Binding a ModE family transcriptional regulator

This site on a ModE family transcriptional regulator from Thermodesulfobacteriota poses a double chemical problem: an exposed strand edge needs backbone hydrogen bonds, while the nonpolar helical surface beside it needs shielding from water.

Target sequence, possibly a single domain: MTGGEKTASSGRVHRSRRRGERTSSVKSSPFVIKSKIWIEDHQGNVVFGAGRLLILSAIEQHGSILAAAKELGMSYRAVWGKIKATEDRLKQPLLTKRTGGTHGGGSELTPFGKALLDHFRHLEALTRTSADTLFRGFFVDALAEDEPIPGEEQ

Starting 67-residue minibinder: DRKIIIQMVLEGLKKKFEKEVDGAKVKIISPNELEITFDLPGVGLDVKVKHKILEADEDDDDDDDDD

Co-folded model of the target and the binder:
Amino acid sequence: MTGGEKTASSGRVHRSRRRGERTSSVKSSPFVIKSKIWIEDHQGNVVFGAGRLLILSAIEQHGSILAAAKELGMSYRAVWGKIKATEDRLKQPLLTKRTGGTHGGGSELTPFGKALLDHFRHLEALTRTSADTLFRGFFVDALAEDEPIPGEEQ
Amino acid sequence: DRKIIIQMVLEGLKKKFEKEVDGAKVKIISPNELEITFDLPGVGLDVKVKHKILEADEDDDDDDDDD
Repeated sequence: MTGGEKTASSGRVHRSRRRGERTSSVKSSPFVIKSKIWIEDHQGNVVFGAGRLLILSAIEQHGSILAAAKELGMSYRAVWGKIKATEDRLKQPLLTKRTGGTHGGGSELTPFGKALLDHFRHLEALTRTSADTLFRGFFVDALAEDEPIPGEEQ
Repeated sequence: DRKIIIQMVLEGLKKKFEKEVDGAKVKIISPNELEITFDLPGVGLDVKVKHKILEADEDDDDDDDDD
């Protein structure tokens, strides 16, 4: 009989790591680090950033500007306008606008748009997690002692 | 003084990013901000990364406008 023996045996053991950290006493750092990433052309103009990341990611996920706009709480025209402005700044198309629009056809990222999105997403994640890890290592050591190099990745 | 701690962290991060991110130029651009710049070769674009250290109760919305 397999019933009922799945008691909450997995209890709170894992929580000792997270519970301790989640309790205010363990997370005593008075500081946080925020990371912001964007792309500029060589003239210093901003051409891509976090807002465009959200928009292109939603289009990639849904295959549709309309569905992406709905998810983001934006109008179709607002999403389309931001994409067009970005394409103008980059001088590269980001979406393949298929004539199937009247059929409920979709939009797809161009190869350039996909590469840009994938690179930006990867770099954003890498720099954010690296900064968090380095920040925590330096901050904890600065409070406990003067040893600035405990991070797991040297 | 908290400013000194922030400065030490920024300088440490600068060294780490210069070592770990190939081709990166890293600058401390304000008392609490670090900027990393590197090229996306073959695309003709620069990636900028800004890190800002804030006090935990200080909220600086990421409202950098990239419109």

All structures and outcomes here are computed, and none has experimental confirmation.

The binder's third strand pairs with target residues V32 to E40, its helix covers target L134, F135 and F138, and its acidic tail reaches target K36, R52 and K82. Each mutant makes replacements in the current lead, initially the starting binder.

1. Would L45I, I53V and D67W disrupt binding? Prediction: yes, binding weakens. In the third strand, residue 45 loses target D41 and L90, and residue 53 loses target F135. The tail tryptophan trades salt bridges with target R52 and K82 for packing. Any of these losses could contribute.

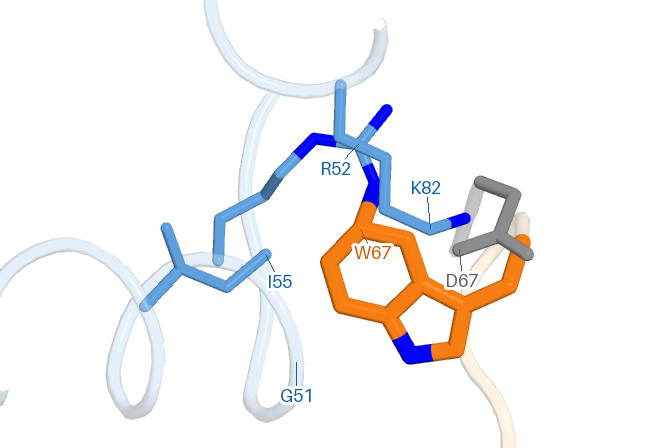
D67W with target G51, R52, I55 and K82, showing the old side chain in gray, the new in orange and the target's residues in blue. Each close-up shows one of several predicted models, with close polar atoms joined by dashes; the discussion ignores those that don't recur across predictions.

2. True or false: E55Y would outperform the current lead? Prediction: false, they roughly tie. This strand residue moves from target F31 to I33 and F135 as the binder shifts. Losses elsewhere, including binder I6 against target F31, may offset the new aromatic packing.

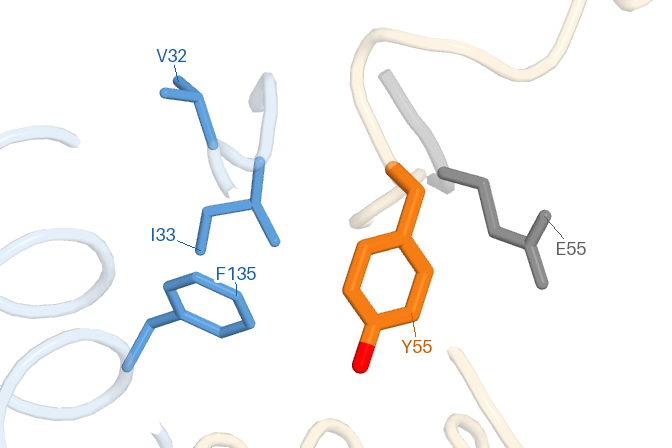
E55Y with target V32, I33 and F135.

3. Could V49G, E55D and A56G boost binding? Prediction: no, they likely reduce it. Glycine removes strand residue 49's packing against target I37 and T127, and loop residue 56's against target P30. Binder D55 still meets target F31. The flexible glycines may also loosen the strand pairing.

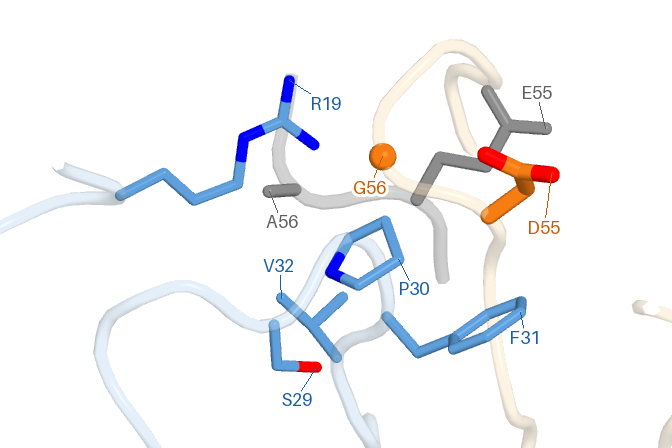
A56G and E55D with target S29, P30, F31 and V32.

4. Are L40Y, D46W and V49L expected to increase affinity? Prediction: no, a decrease is expected. Binder loop residue Y40 gains a hydrogen bond to target H119, and strand residue W46 to target H42. Binder L49 keeps valine's partners. These contacts do not explain the decline.

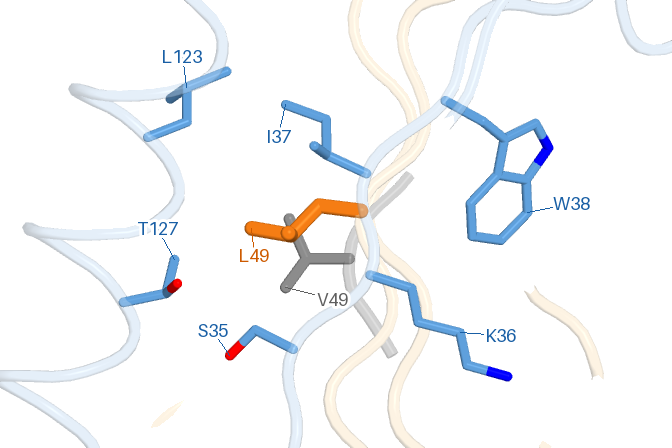
V49L with target I37, L123 and T127.

5. After E20Q, G44P and I53N, does binding go down? Prediction: yes, sharply. Strand residue 53 leaves target F31 and F135 for I33, and the binder shifts. The loop proline meets target F112 but loses the backbone hydrogen bond to target H42, while the helix glutamine only grazes target L126. Polar asparagine plausibly suits the aromatic patch poorly, though its effect is not isolated.

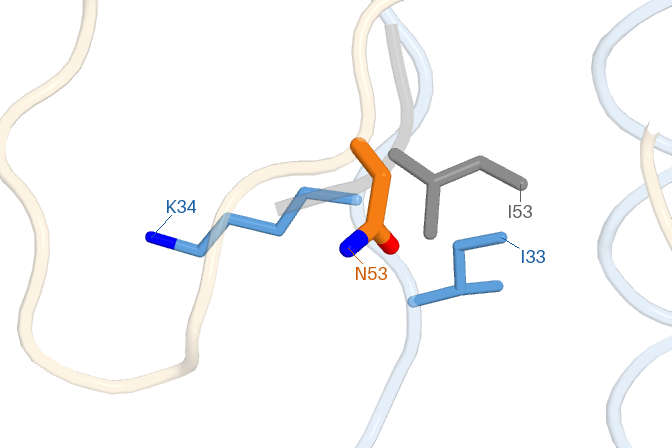
I53N with target I33 and K34.

6. Does L54R reduce affinity? Prediction: no, affinity seems to increase. Like leucine, arginine at this strand position forms a backbone hydrogen bond with target V32 and lies against target K34. It also brings like charges together, so the contacts leave the gain unexplained. L54R is carried forward.

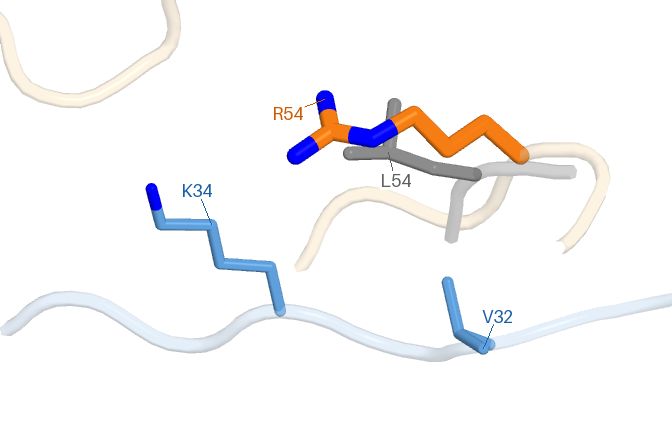
L54R with target V32 and K34.

7. Would I5T, V9M and D46N disrupt binding? Prediction: no, it looks undisturbed. In the helix, residue 5 loses target F139, while the longer methionine adds target F31 and F139, perhaps compensating. Binder N46 preserves backbone pairing with target E40. The current lead stays.

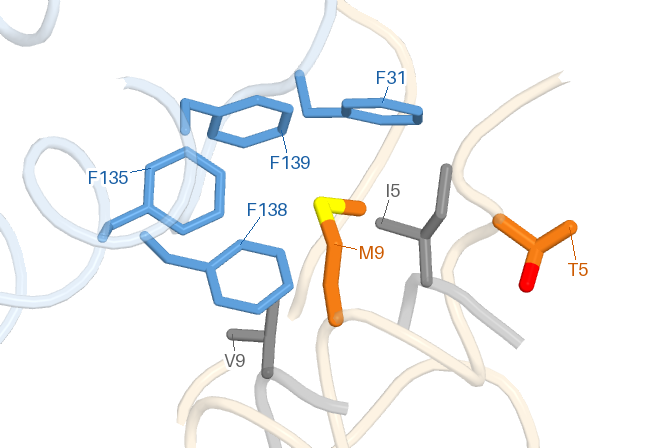
V9M and I5T with target F31, F135, F138 and F139.

8. True or false: the I6L, K48N, K50T mutant would outperform the current lead? Prediction: false, it would underperform. Helix residue 6 loses target F31, and strand residue 48 loses its salt bridge to target E40. Binder N48 and T50 retain backbone pairing and contact with target W38, suggesting that the lost side-chain interactions matter.

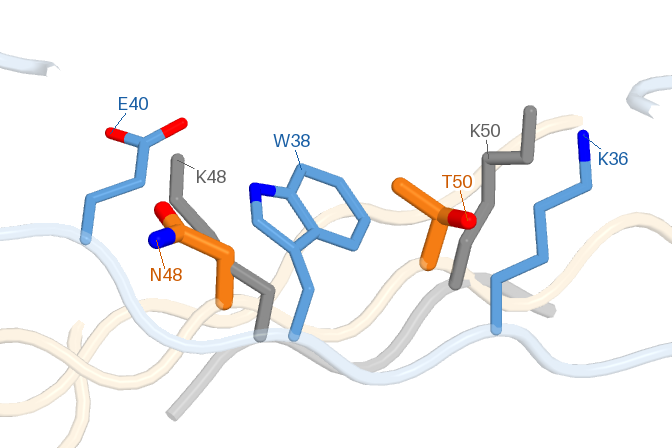
K48N and K50T with target K36, W38 and E40.

9. Could E20M, V49A and D67Y strengthen binding? Prediction: yes, they likely do. Helix residue 20, previously without a stable partner, now rests on target L134. The tail tyrosine exchanges a backbone hydrogen bond to target R52 for packing against target G51. These nonpolar contacts may outweigh alanine's looser fit against target I37 and T127. All three replacements are kept.

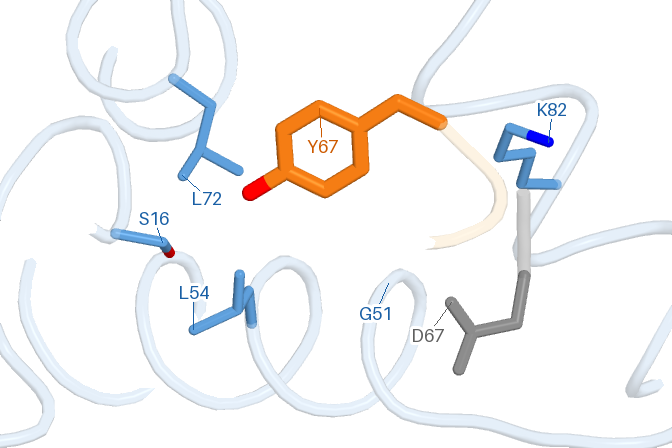
D67Y with target G51, L54, L72 and K82.

10. Are L45I, E55V and D65E expected to raise affinity? Prediction: no, it should fall. Strand residue 45 leaves target I39 and D41, keeping L90 and reaching F112. The binder shifts, and its D46 loses backbone pairing with target E40, a plausible cost. Binder V55 retains target F31, and tail residue E65 merely brushes target K36.

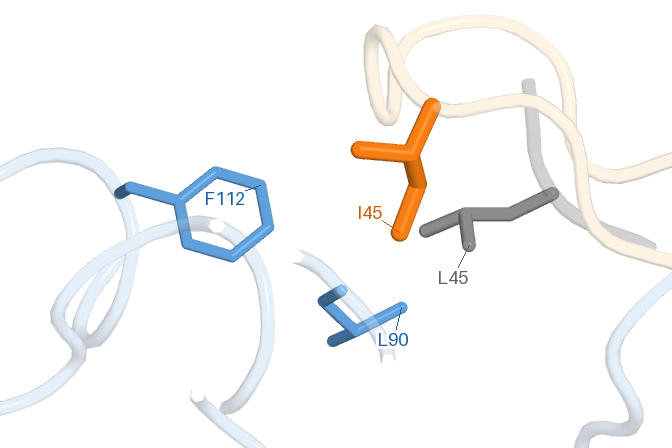
L45I with target L90 and F112.

11. With E35D, K48I and E55D, does binding drop? Prediction: yes, it drops. Isoleucine still lies against target W38 and E40 but cannot form lysine's salt bridge, which may explain part of the loss. The shorter aspartates withdraw, second-strand residue 35 from a faint contact with target W38 and residue 55 largely from target F31.

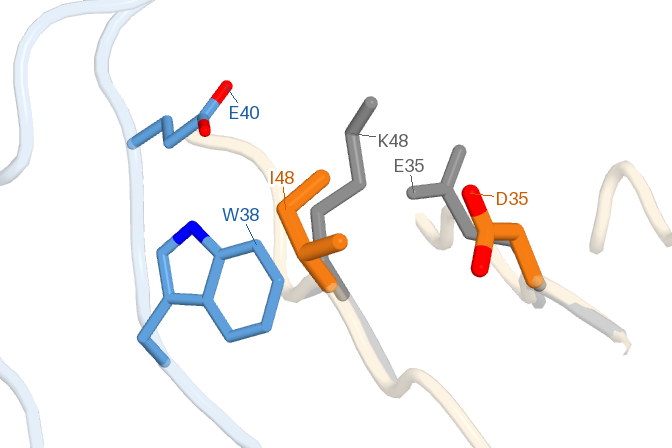
K48I and E35D with target W38 and E40.

12. Do V9M, L13Q and L45V reduce affinity? Prediction: yes, it seems to fall steeply. Methionine adds target F31, but helix residue 13 turns polar and loses target F138, despite a new hydrogen bond to target A131's backbone. Valine keeps target I39 while losing D41 and L90. Poorer nonpolar coverage at either former leucine could be responsible.

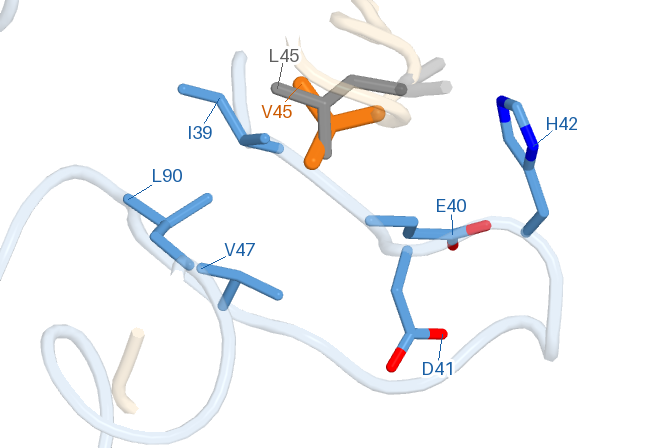
L45V with target I39, D41 and L90.

13. Would L45I, K50Y and D64E disrupt binding? Prediction: yes, severely. Strand residue 45 again loses target D41. Tyrosine adds packing against target K36, while tail residue 64 loses its backbone hydrogen bond to that lysine. Isoleucine's branching near the backbone may fit poorly, but these modest changes hardly explain so large a drop.

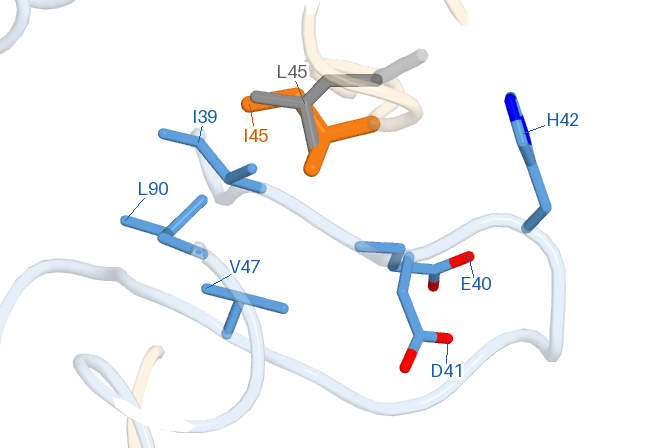
L45I with target I39, D41 and L90.

14. True or false: the G12D, D46N, D65P mutant would bind better than the current lead? Prediction: true, it would. Helix residue 12 goes from grazing target F138 to packing against it, and previously unengaged tail residue 65 meets target W38. Binder N46 keeps its pairing with target E40. Proline may organize the tail, where binder D62 gains a salt bridge to target K36. All three replacements are kept.

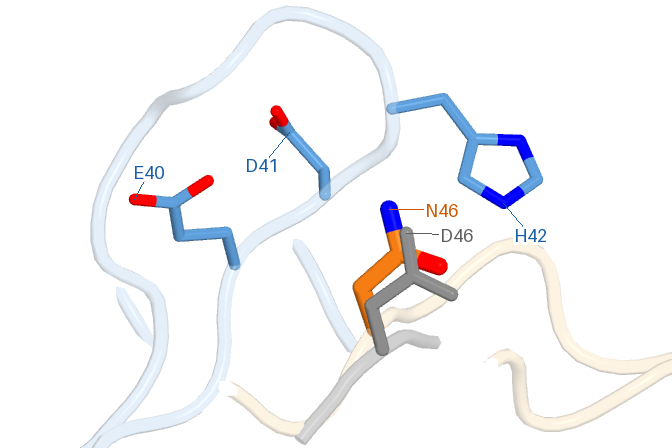
D46N with target E40, D41 and H42.

15. Could L13I, L45Q and D61W boost binding? Prediction: no, they likely weaken it greatly. Strand residue 45 loses target I39, D41 and L90, and the binder shifts, suggesting that glutamine is too polar for this pocket. Helix residue 13 retains target L134, and the tail tryptophan gains target K34 and K36 without rescuing the mutant.

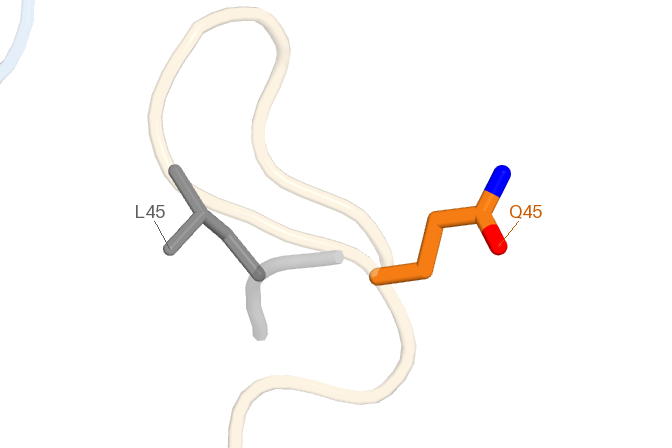
L45Q, with no target residue near enough to draw.

16. Are D39E, E55D and D64G expected to increase affinity? Prediction: no, little change is expected. Second-strand residue 39 loses its hydrogen bond to target H42, binder D55 loosens from target F31, and the tail largely releases target K36. These contacts appear dispensable here, though new ones, including binder A56 against target P30, may compensate.

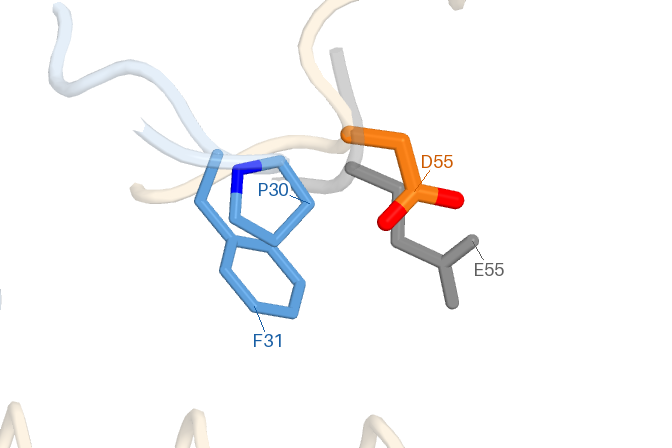
E55D with target P30 and F31.

17. Does V9M alone reduce affinity? Prediction: no, it seems steady. Methionine keeps valine's contacts with target F135, F138 and F139 and adds F31, but binder I5 loses target F139. The helix's packing seems redistributed rather than improved.

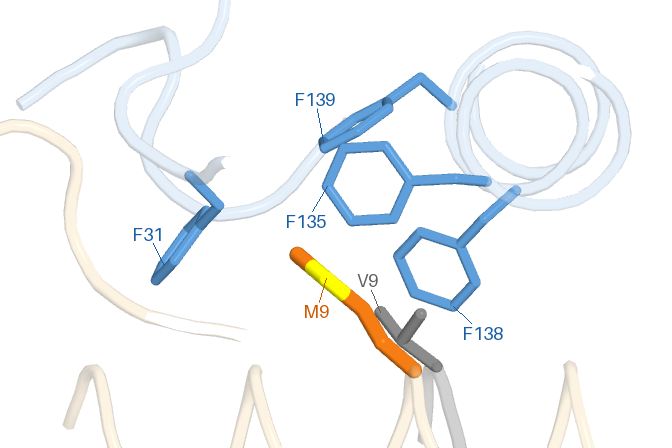
V9M with target F31, F135, F138 and F139.

The best design overall is mutant 14, carrying G12D, E20M, D46N, V49A, L54R, D65P and D67Y. It is predicted to bind far better than the start, with a confidently modelled interface.

Final sequence: DRKIIIQMVLEDLKKKFEKMVDGAKVKIISPNELEITFDLPGVGLNVKAKHKIREADEDDDDDDPDY

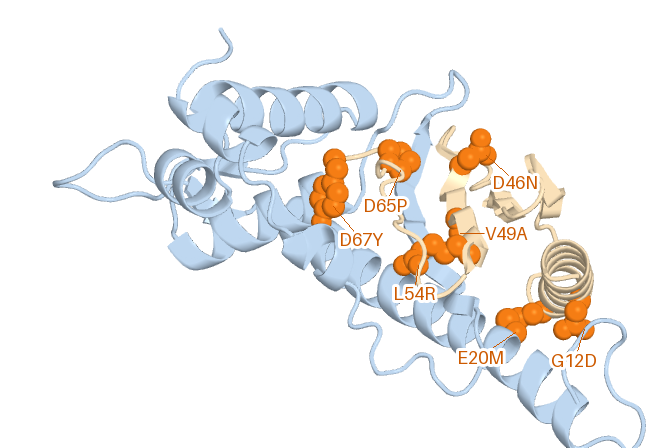
The final complex, with the target pale blue, the binder pale orange and changed side chains as orange spheres.

The predictions favor a binder strand whose residues 46, 48, 50, 52 and 54 pair with the target's backbone. Along it, they favor leucine at 45 against target I39 and L90, lysine at 48 opposite target E40, and isoleucine at 53 against target F31 and F135. These preferences are inferred from combined replacements; only arginine at 54 improves predicted binding on its own.

On the binder's helix, the predictions favor nonpolar residues at 9, 13, 17 and 20 over the patch around target L134 and F138. In the tail, they favor acidic residues near target K36 and R52, alongside proline at 65 and tyrosine at 67. They argue against isoleucine, valine or glutamine at binder position 45, an uncharged residue at 48, and a smaller or polar one at 53.